# Pairing a minibinder with the strands of an acetyltransferase

A β-strand offers a binding partner two kinds of chemistry: backbone groups that need precisely aligned hydrogen bonds, and side chains that need compatible neighbors. A binder has to satisfy both with one shape. That was the problem posed by this site on a GNAT family acetyltransferase from Williamsia, approached with a 66-residue minibinder.

Target sequence: MPSAHGVVNPVSPRPSGHGPTTPNARVWVAHTPDQAVGMVCLTEYTRMPSPRTSAAGSWGYLGHLYVRPEYRGVGIGARLVDCLLHNAEVRGYRKVILSPSELSMPLYSRHGFTRDNDVMVRRL

Starting binder: PNEDEELVAFVKGPDIVISNLSVPWDLPAYIEGDTIVFVVPNEESKKELEKRIPKKYKGIKIKIKQ

In silico complex, binder last:
């Protein structure tokens, strides 16, 4: 497997195994009364239970973290990630993964993200 | 959407609120100008999403793009 010091691409998501009323994704929006200034998205992925394993569970993908340039440096991104991670914890996700950018690496490291090299890629 | 799961997050400067919006399936999303944009693959998906999410959320415009 190639070195994981760079970007780790997640595997393709599978549809949620929850019922039709369960949302598959949540978006947190940082905003003033009339302007969106930042966002982050948590997408749920669920492995279907099987007769052979009870270890199926949900995990999340953190994506679309963005804060408008004029609002950066004052903690908005960190608060968005806090909201996302708290929600993932409450829902019992076993992990949250992401594909970091160079700019976002320090933020994610401060929130306890570490590299994980278990992903293998087959390009088609 | 009301205040469920909303964290009160005040940063120095203007009042900034963080609000949660649930969406029915995995969608790419981003901010373009003052608008939240969701991307869908086709017109059928666009029509379906328009039924399920508001055109405005907490005063913020939502656009659905193919």
């Amino acid at each position: 497997m190639p070195s994981a010091h760079g970007v780790v691409n997640p595997v393709s998501p599978r549809p949620s195994g929850h019922g039709p009323t369960t949302p598959n994704a949540r978006v947190w929006v940082a905003h003033t009364p009339d302007q969106a200034v930042g966002m982050v998205c948590l997408t749920e992925y669920t492995r279907m239970p099987s007769p052979r394993t009870s270890a199926a569970g949900s995990w999340g993908y953190l994506g679309h973290l963005y804060v408008r340039p004029e609002y950066r440096g004052v903690g908005i991104g960190a608060r968005l990630v806090d909201c996302l991670l708290h929600n993932a914890e409450v829902r019992g996700y076993r992990k949250v993964i992401l594909s970091p950018s160079e700019l976002s690496m320090p933020l994610y490291s401060r929130h306890g993200f570490t590299r994980d090299n278990d992903v293998m890629v087959r390009r088609l | 959407p009301n205040e469920d799961e909303e964290l009160v997050a005040f940063v120095k400067g203007p009042d900034i609120v963080i609000s949660n919006l649930s969406v029915p399936w995995d969608l790419p999303a981003y901010i373009e100008g003052d608008t939240i944009v969701f991307v869908v693959p086709n017109e059928e998906s666009k029509k379906e999403l328009e039924k399920r999410i508001p055109k405005k959320y907490k005063g913020i415009k939502i656009k659905i793009k193919q």

In the starting model, the binder's first strand ran along the target from Ala25 to His31, while its second strand reached toward the target's Met39, His64 and Tyr66. All structures and binding effects described here were computed, and none was measured. Each design was compared with the parent sequence, meaning the best design up to that point.

## Along the first strand

Together, S19E and P24A were predicted to be damaging. Binder Ser19 had paired with the backbone of target Val29 and hydrogen-bonded to His31, while binder Pro24 had grazed target Asn24. The new design could not be placed reliably on the target, and neither change could be blamed alone.

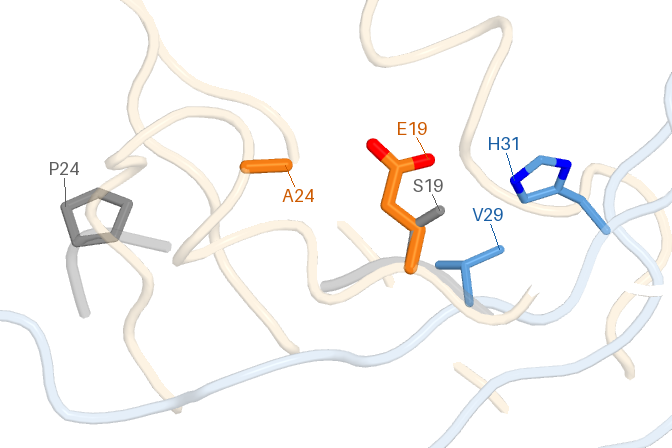
S19E and P24A with target Val29 and His31; old side chains are gray, new ones orange and target residues blue. The close-ups each come from a single predicted structure, whose polar contacts are dashed; only those that persist from model to model count as bonds in the text.

V17T left predicted affinity about the same. Like valine, threonine is β-branched and suits a strand, and it kept both the backbone bond and the side-chain contact with target His31. Binder Lys58 lost its contact with that histidine at no evident cost. The parent sequence was retained.

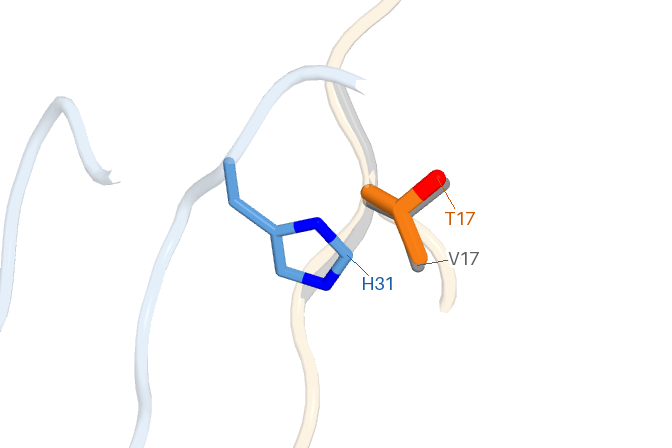
V17T beside target His31.

With L21V, predicted affinity decreased. Binder Leu21 had formed a backbone hydrogen bond with target Val27, but the valine design had no dependable binding geometry. Valine has the same backbone groups, so its shorter, branched side chain may have fitted the local structure less well.

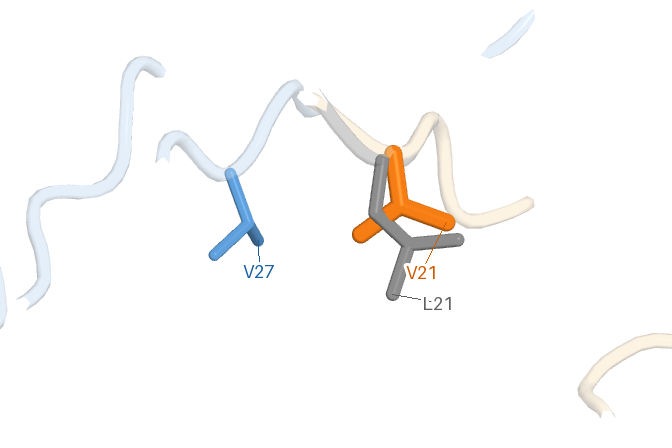
L21V beside target Val27.

N20L was predicted to be advantageous. Binder Asn20 had hydrogen-bonded to target Arg26 and the backbone of Val27, and rested against Trp28. Leucine gave up those bonds and lay against Arg26 and Trp28. An indole ring and the hydrocarbon stem of an arginine make a fairly greasy surface, which probably suited leucine better than an amide. This design became the parent sequence.

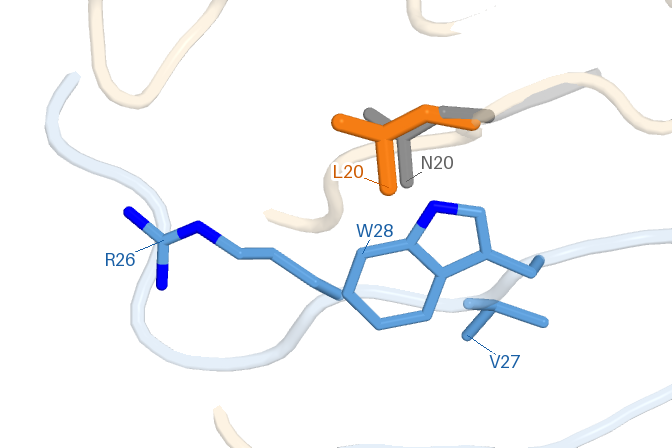
N20L with target Arg26, Val27 and Trp28.

## The first strand and the neighboring helix

V11I was predicted to be tolerated, with no clear gain. In the parent sequence, binder Val11 touched Arg79 on the target helix, whereas isoleucine met target Val74 and Ile76. One nonpolar contact seemed about as useful as the other, and valine stayed.

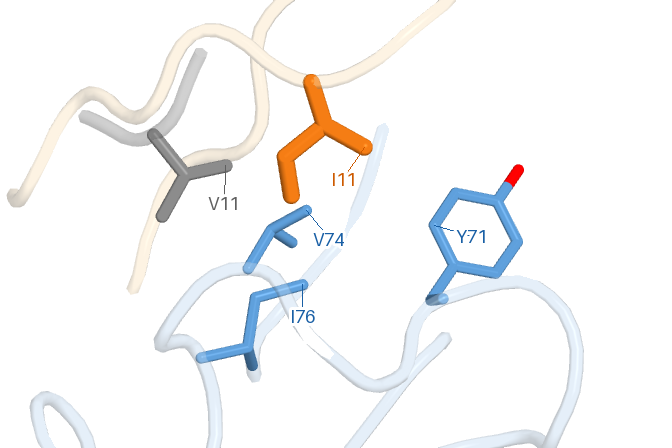
V11I near target Tyr71, Val74 and Ile76, with the old binder laid onto the new pose.

The design combining S19F and L21F was a poorer predicted binder. Both phenylalanines kept their backbone pairing and added side-chain contacts, Phe19 with target Val29 and His31, and Phe21 with target Val27. However, the serine's hydrogen bond to His31 disappeared, and binder Asp26 parted from target Thr43. The extra aromatic surface apparently did not compensate, although the two changes could not be separated.

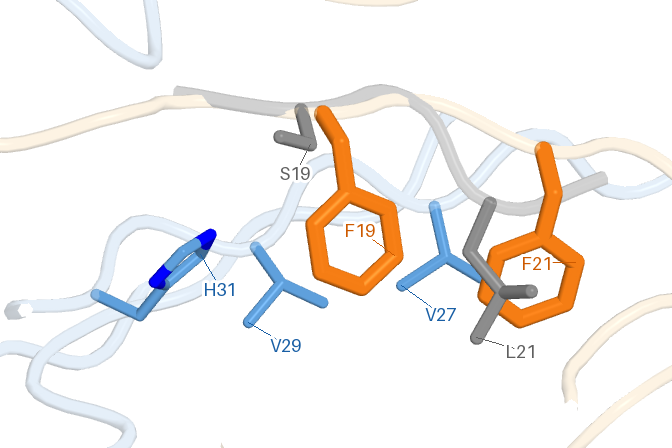
S19F and L21F with target Val27, Val29 and His31.

I18A caused a large decrease in predicted affinity. Binder Ile18 had sat between Trp28 and Ala30 on the target strand and Arg79, Leu80 and Cys83 on the target helix. Alanine only brushed part of this pocket. A methyl group presumably left much of the space unfilled, pointing to Ile18 as a hydrophobic anchor.

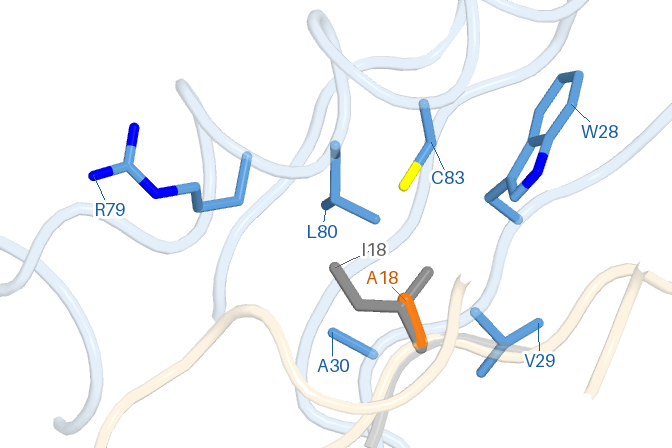
I18A among target Trp28, Val29, Ala30, Arg79, Leu80 and Cys83.

Pairing V17F with L20D was predicted to be harmful. Binder Phe17 kept valine's interactions with target His31, and binder Asp20 stayed against target Arg26 and Trp28 while gaining a salt bridge to the arginine. The cost of stripping water from a carboxylate beside tryptophan may have outweighed that bridge. This would fit leucine's advantage over asparagine, but Phe17 could also have contributed.

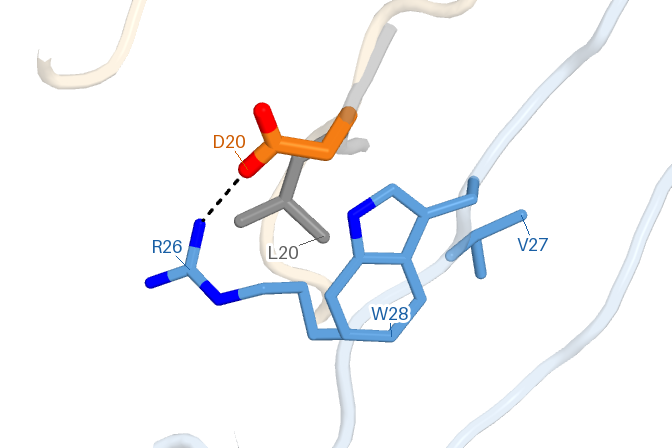
L20D with target Arg26, Val27 and Trp28.

## The binder's loops

P24E gave a much poorer predicted binder. Binder Pro24 had only skimmed the target loop around Thr22, Pro23 and Asn24, and glutamate did much the same. Yet the binder shifted, losing the backbone bond from its Val23 to target Ala25 and the hydrogen bond from its Asp26 to target Thr43. Proline's constrained backbone may have been holding this loop in shape.

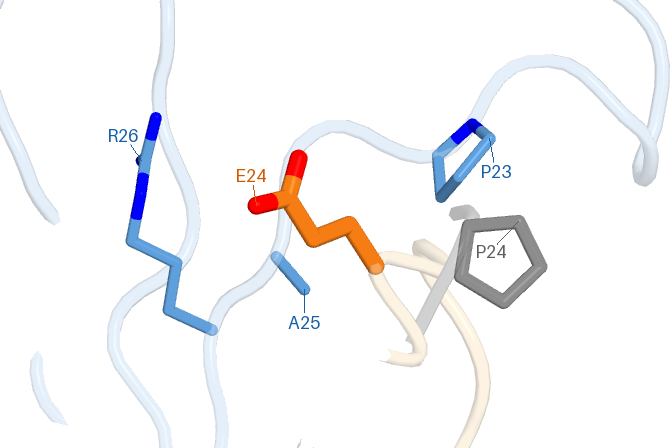
P24E near target Pro23, Ala25 and Arg26, with the old binder laid onto the new pose.

D26N was predicted to be harmless, though no improvement. Asparagine preserved the aspartate's hydrogen bond and contact with target Thr43, despite a shift in the binder's placement. The negative charge therefore seemed dispensable. The parent sequence stayed as it was.

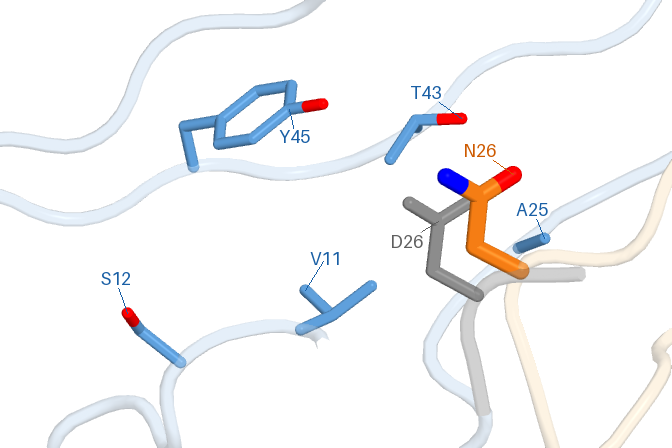
D26N near target Ser12, Ala25, Thr43 and Tyr45.

D4I made little difference to predicted affinity. Neither aspartate nor isoleucine at this position near the binder's N-terminus kept up any contact with the target, so trading charge for hydrocarbon had little to act on. The change was not kept.

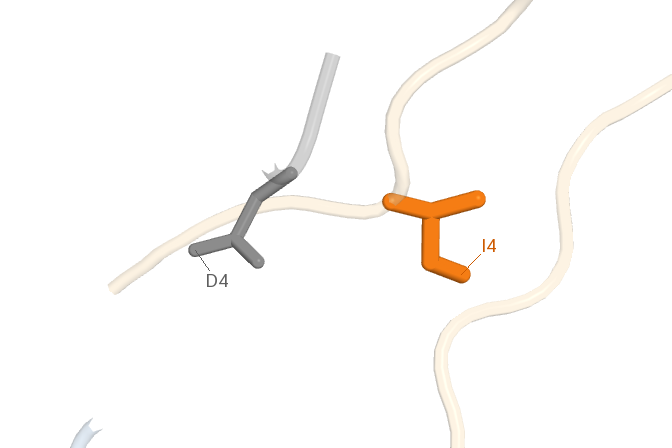
D4I, with the old binder laid onto the new pose and no target residue close enough to draw.

P24Y was predicted to be severely damaging. Tyrosine made only glancing contact with target Pro23 and Asn24, much as proline had, so the contacts explained little. Charged and aromatic replacements had both fared badly, as had the design containing alanine here. That pattern suggested a role for proline in shaping the binder's backbone.

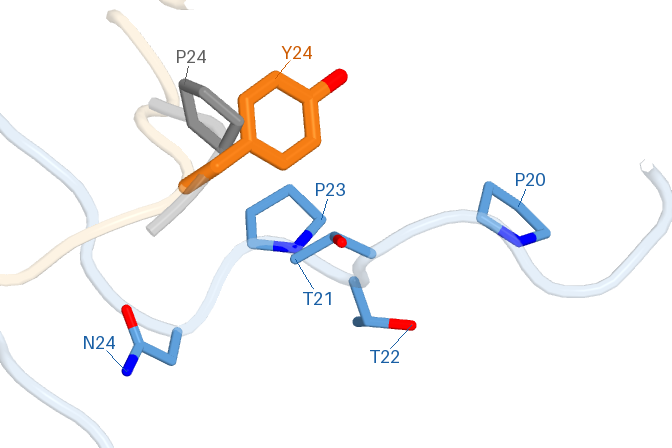
P24Y beside the target loop from Pro20 to Asn24.

## The second and third strands and their surroundings

Predicted affinity fell sharply when I31T was combined with R52M. Binder Ile31 had nestled against target Ala36, Gly38, Met39 and Tyr66, while Arg52, on the binder's helix, had touched target Pro20 and hydrogen-bonded to its backbone. No reliable complex emerged for this design. Threonine brought a hydroxyl to a largely nonpolar patch, and methionine could not donate arginine's hydrogen bond, so either might have been responsible.

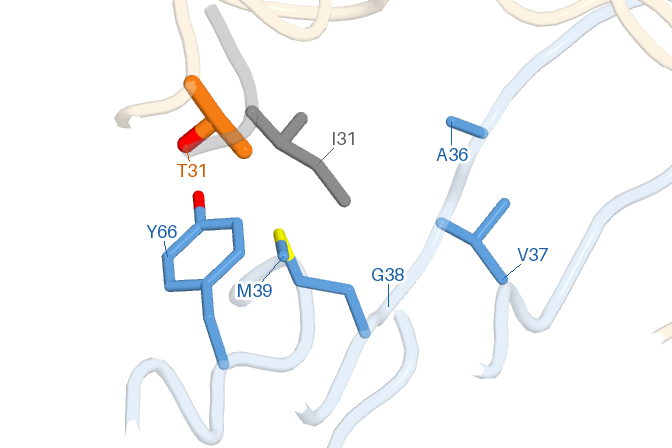
I31T with target Ala36, Val37, Gly38, Met39 and Tyr66, with the variant laid onto the earlier design's pose.

The design carrying F10E and D26G was a better predicted binder. Binder position 10 had no lasting target contact before or after. Gly26 gave up the hydrogen bond to target Thr43 and only grazed it and Ala25. Elsewhere, binder Val23 gained contact with target Val27, and the backbone of binder Gly33 bonded to target Arg68. Glycine may have let the loop settle differently, but neither change was tested alone. Both entered the parent sequence.

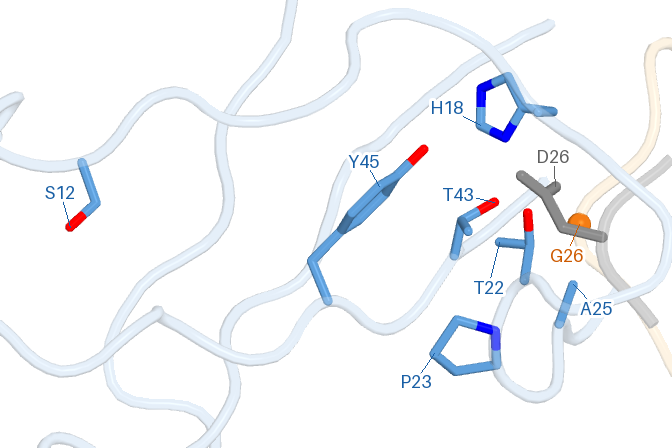
D26G near target Thr22, Pro23, Ala25, Thr43 and Tyr45.

I36L was predicted to be helpful. On the binder's third strand, Ile36 had touched target Val29, whereas leucine reached Met39. Binder Asp34 also gained a backbone bond to target Ala36, and binder Ile31 picked up target Arg68. The two isomers are similarly hydrophobic, so the benefit probably came from shape, with leucine's more distant branch letting this region seat more closely. The change was carried forward.

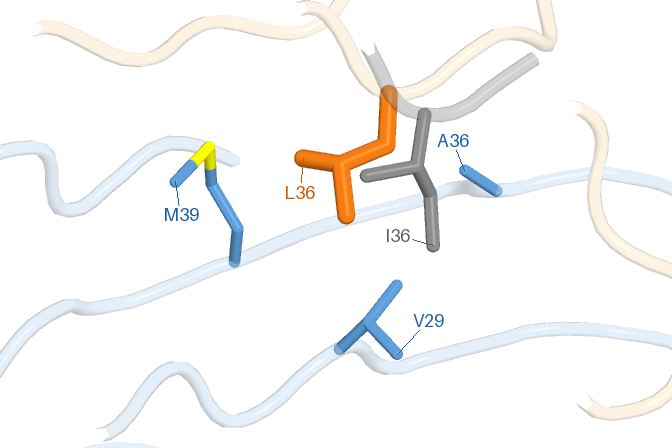
I36L with target Val29, Ala36 and Met39.

A29E lowered predicted affinity. Glutamate kept the backbone hydrogen bond that binder Ala29 had made to target His64 and added side-chain contact with it. But the binder moved: its Val23 lost the pairing with target Ala25, and its Ile16 left target Val37. Accommodating the longer, charged side chain may have cost more than the new contacts returned.

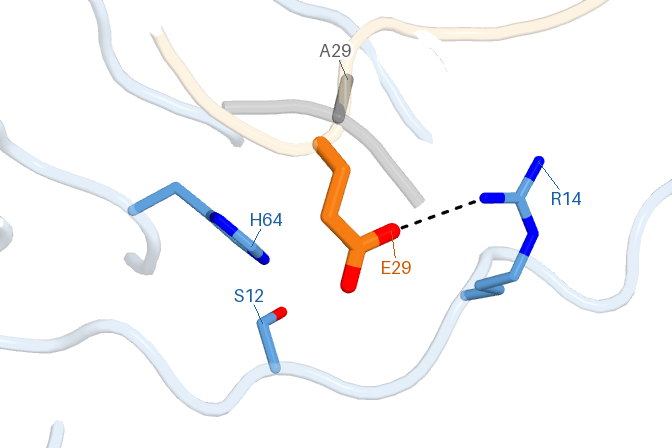
A29E near target Ser12, Arg14 and His64, with the old binder laid onto the new pose.

## Facing the target strand from Ala25 to His31

V17T, now in the updated parent sequence, was predicted to be tolerated without offering an advantage. Threonine again reproduced valine's backbone bond and contact with target His31, suggesting that a hydroxyl could stand in for a methyl here. Valine was retained.

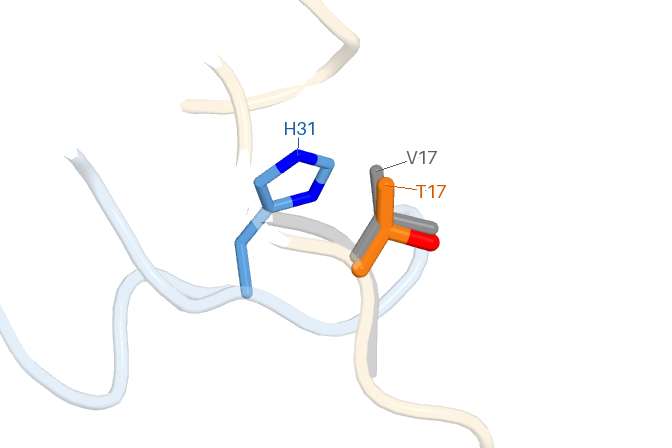
V17T beside target His31.

L21I together with W25F was predicted to be harmful. Binder Ile21 kept the backbone bond to target Val27. Binder Phe25 lightly touched target Pro23 and Ala25, as tryptophan had, but no longer Asn24. These small differences did not explain the result. Every design replacing Leu21 had done worse, though only valine was tested alone.

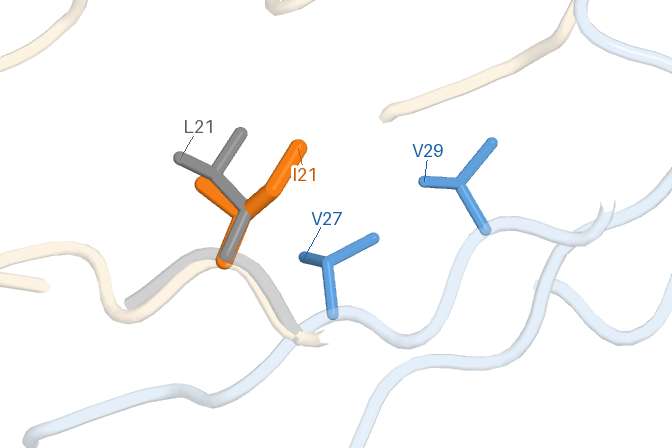
L21I with target Val27 and Val29.

K58D was predicted to be strongly damaging. Binder Lys58 had only brushed target His31, Thr32 and Pro33, and aspartate made no persistent contact. The binder shifted, separating its Leu36 from target Met39, its Phe38 from target Val27 and its Ile60 from target Asp34. Repulsion between the new carboxylate and target Asp34 was one possible cause, since lysine's light contacts alone hardly accounted for the loss.

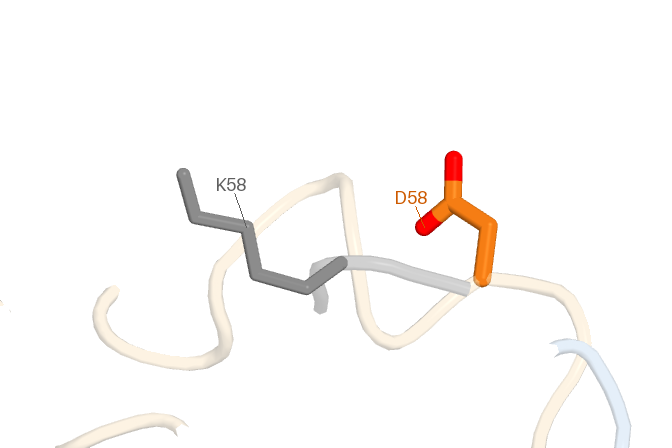
K58D, with the old binder laid onto the new pose and no target residue close enough to draw.

## What this target wants from a binder

The best design carried F10E, N20L, D26G and I36L. It was a far better predicted binder than the starting sequence, with a confidently modelled interface.

Final binder: PNEDEELVAEVKGPDIVISLLSVPWGLPAYIEGDTLVFVVPNEESKKELEKRIPKKYKGIKIKIKQ

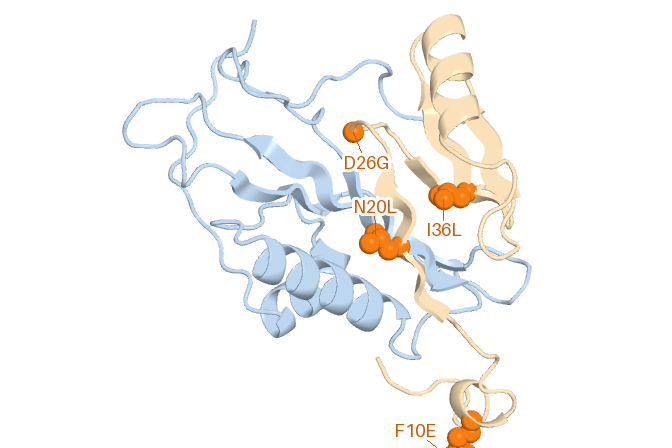
The final complex, with the target pale blue, the binder pale orange and side chains that differ from the start shown as orange spheres.

The predictions favored a binder strand paired through positions 17, 19, 21 and 23 with the backbone of target His31, Val29, Val27 and Ala25. Along that strand, they favored a substantial hydrophobic side chain at 18, where isoleucine filled the pocket between sheet and helix, and leucine at 20 against target Arg26 and Trp28. Binder position 17 accepted valine or threonine. Ser19 and Leu21 were best left in place, although the evidence for serine came only from paired changes.

Beyond that strand, the models favored leucine at binder position 36 against target Met39. Binder Ile31 covered the adjoining patch, with Ile16, Phe38 and Ile60 supplying further nonpolar contacts, though none of these was varied alone. Glycine at 26 was favored in company with glutamate at 10.

The predictions argued against shrinking binder Ile18, replacing Pro24, or putting an acidic side chain at binder position 29 or 58. Overall, they favored well-fitted nonpolar side chains around an intact strand pairing, with proline at 24 and lysine at 58 retained even though both only grazed the target.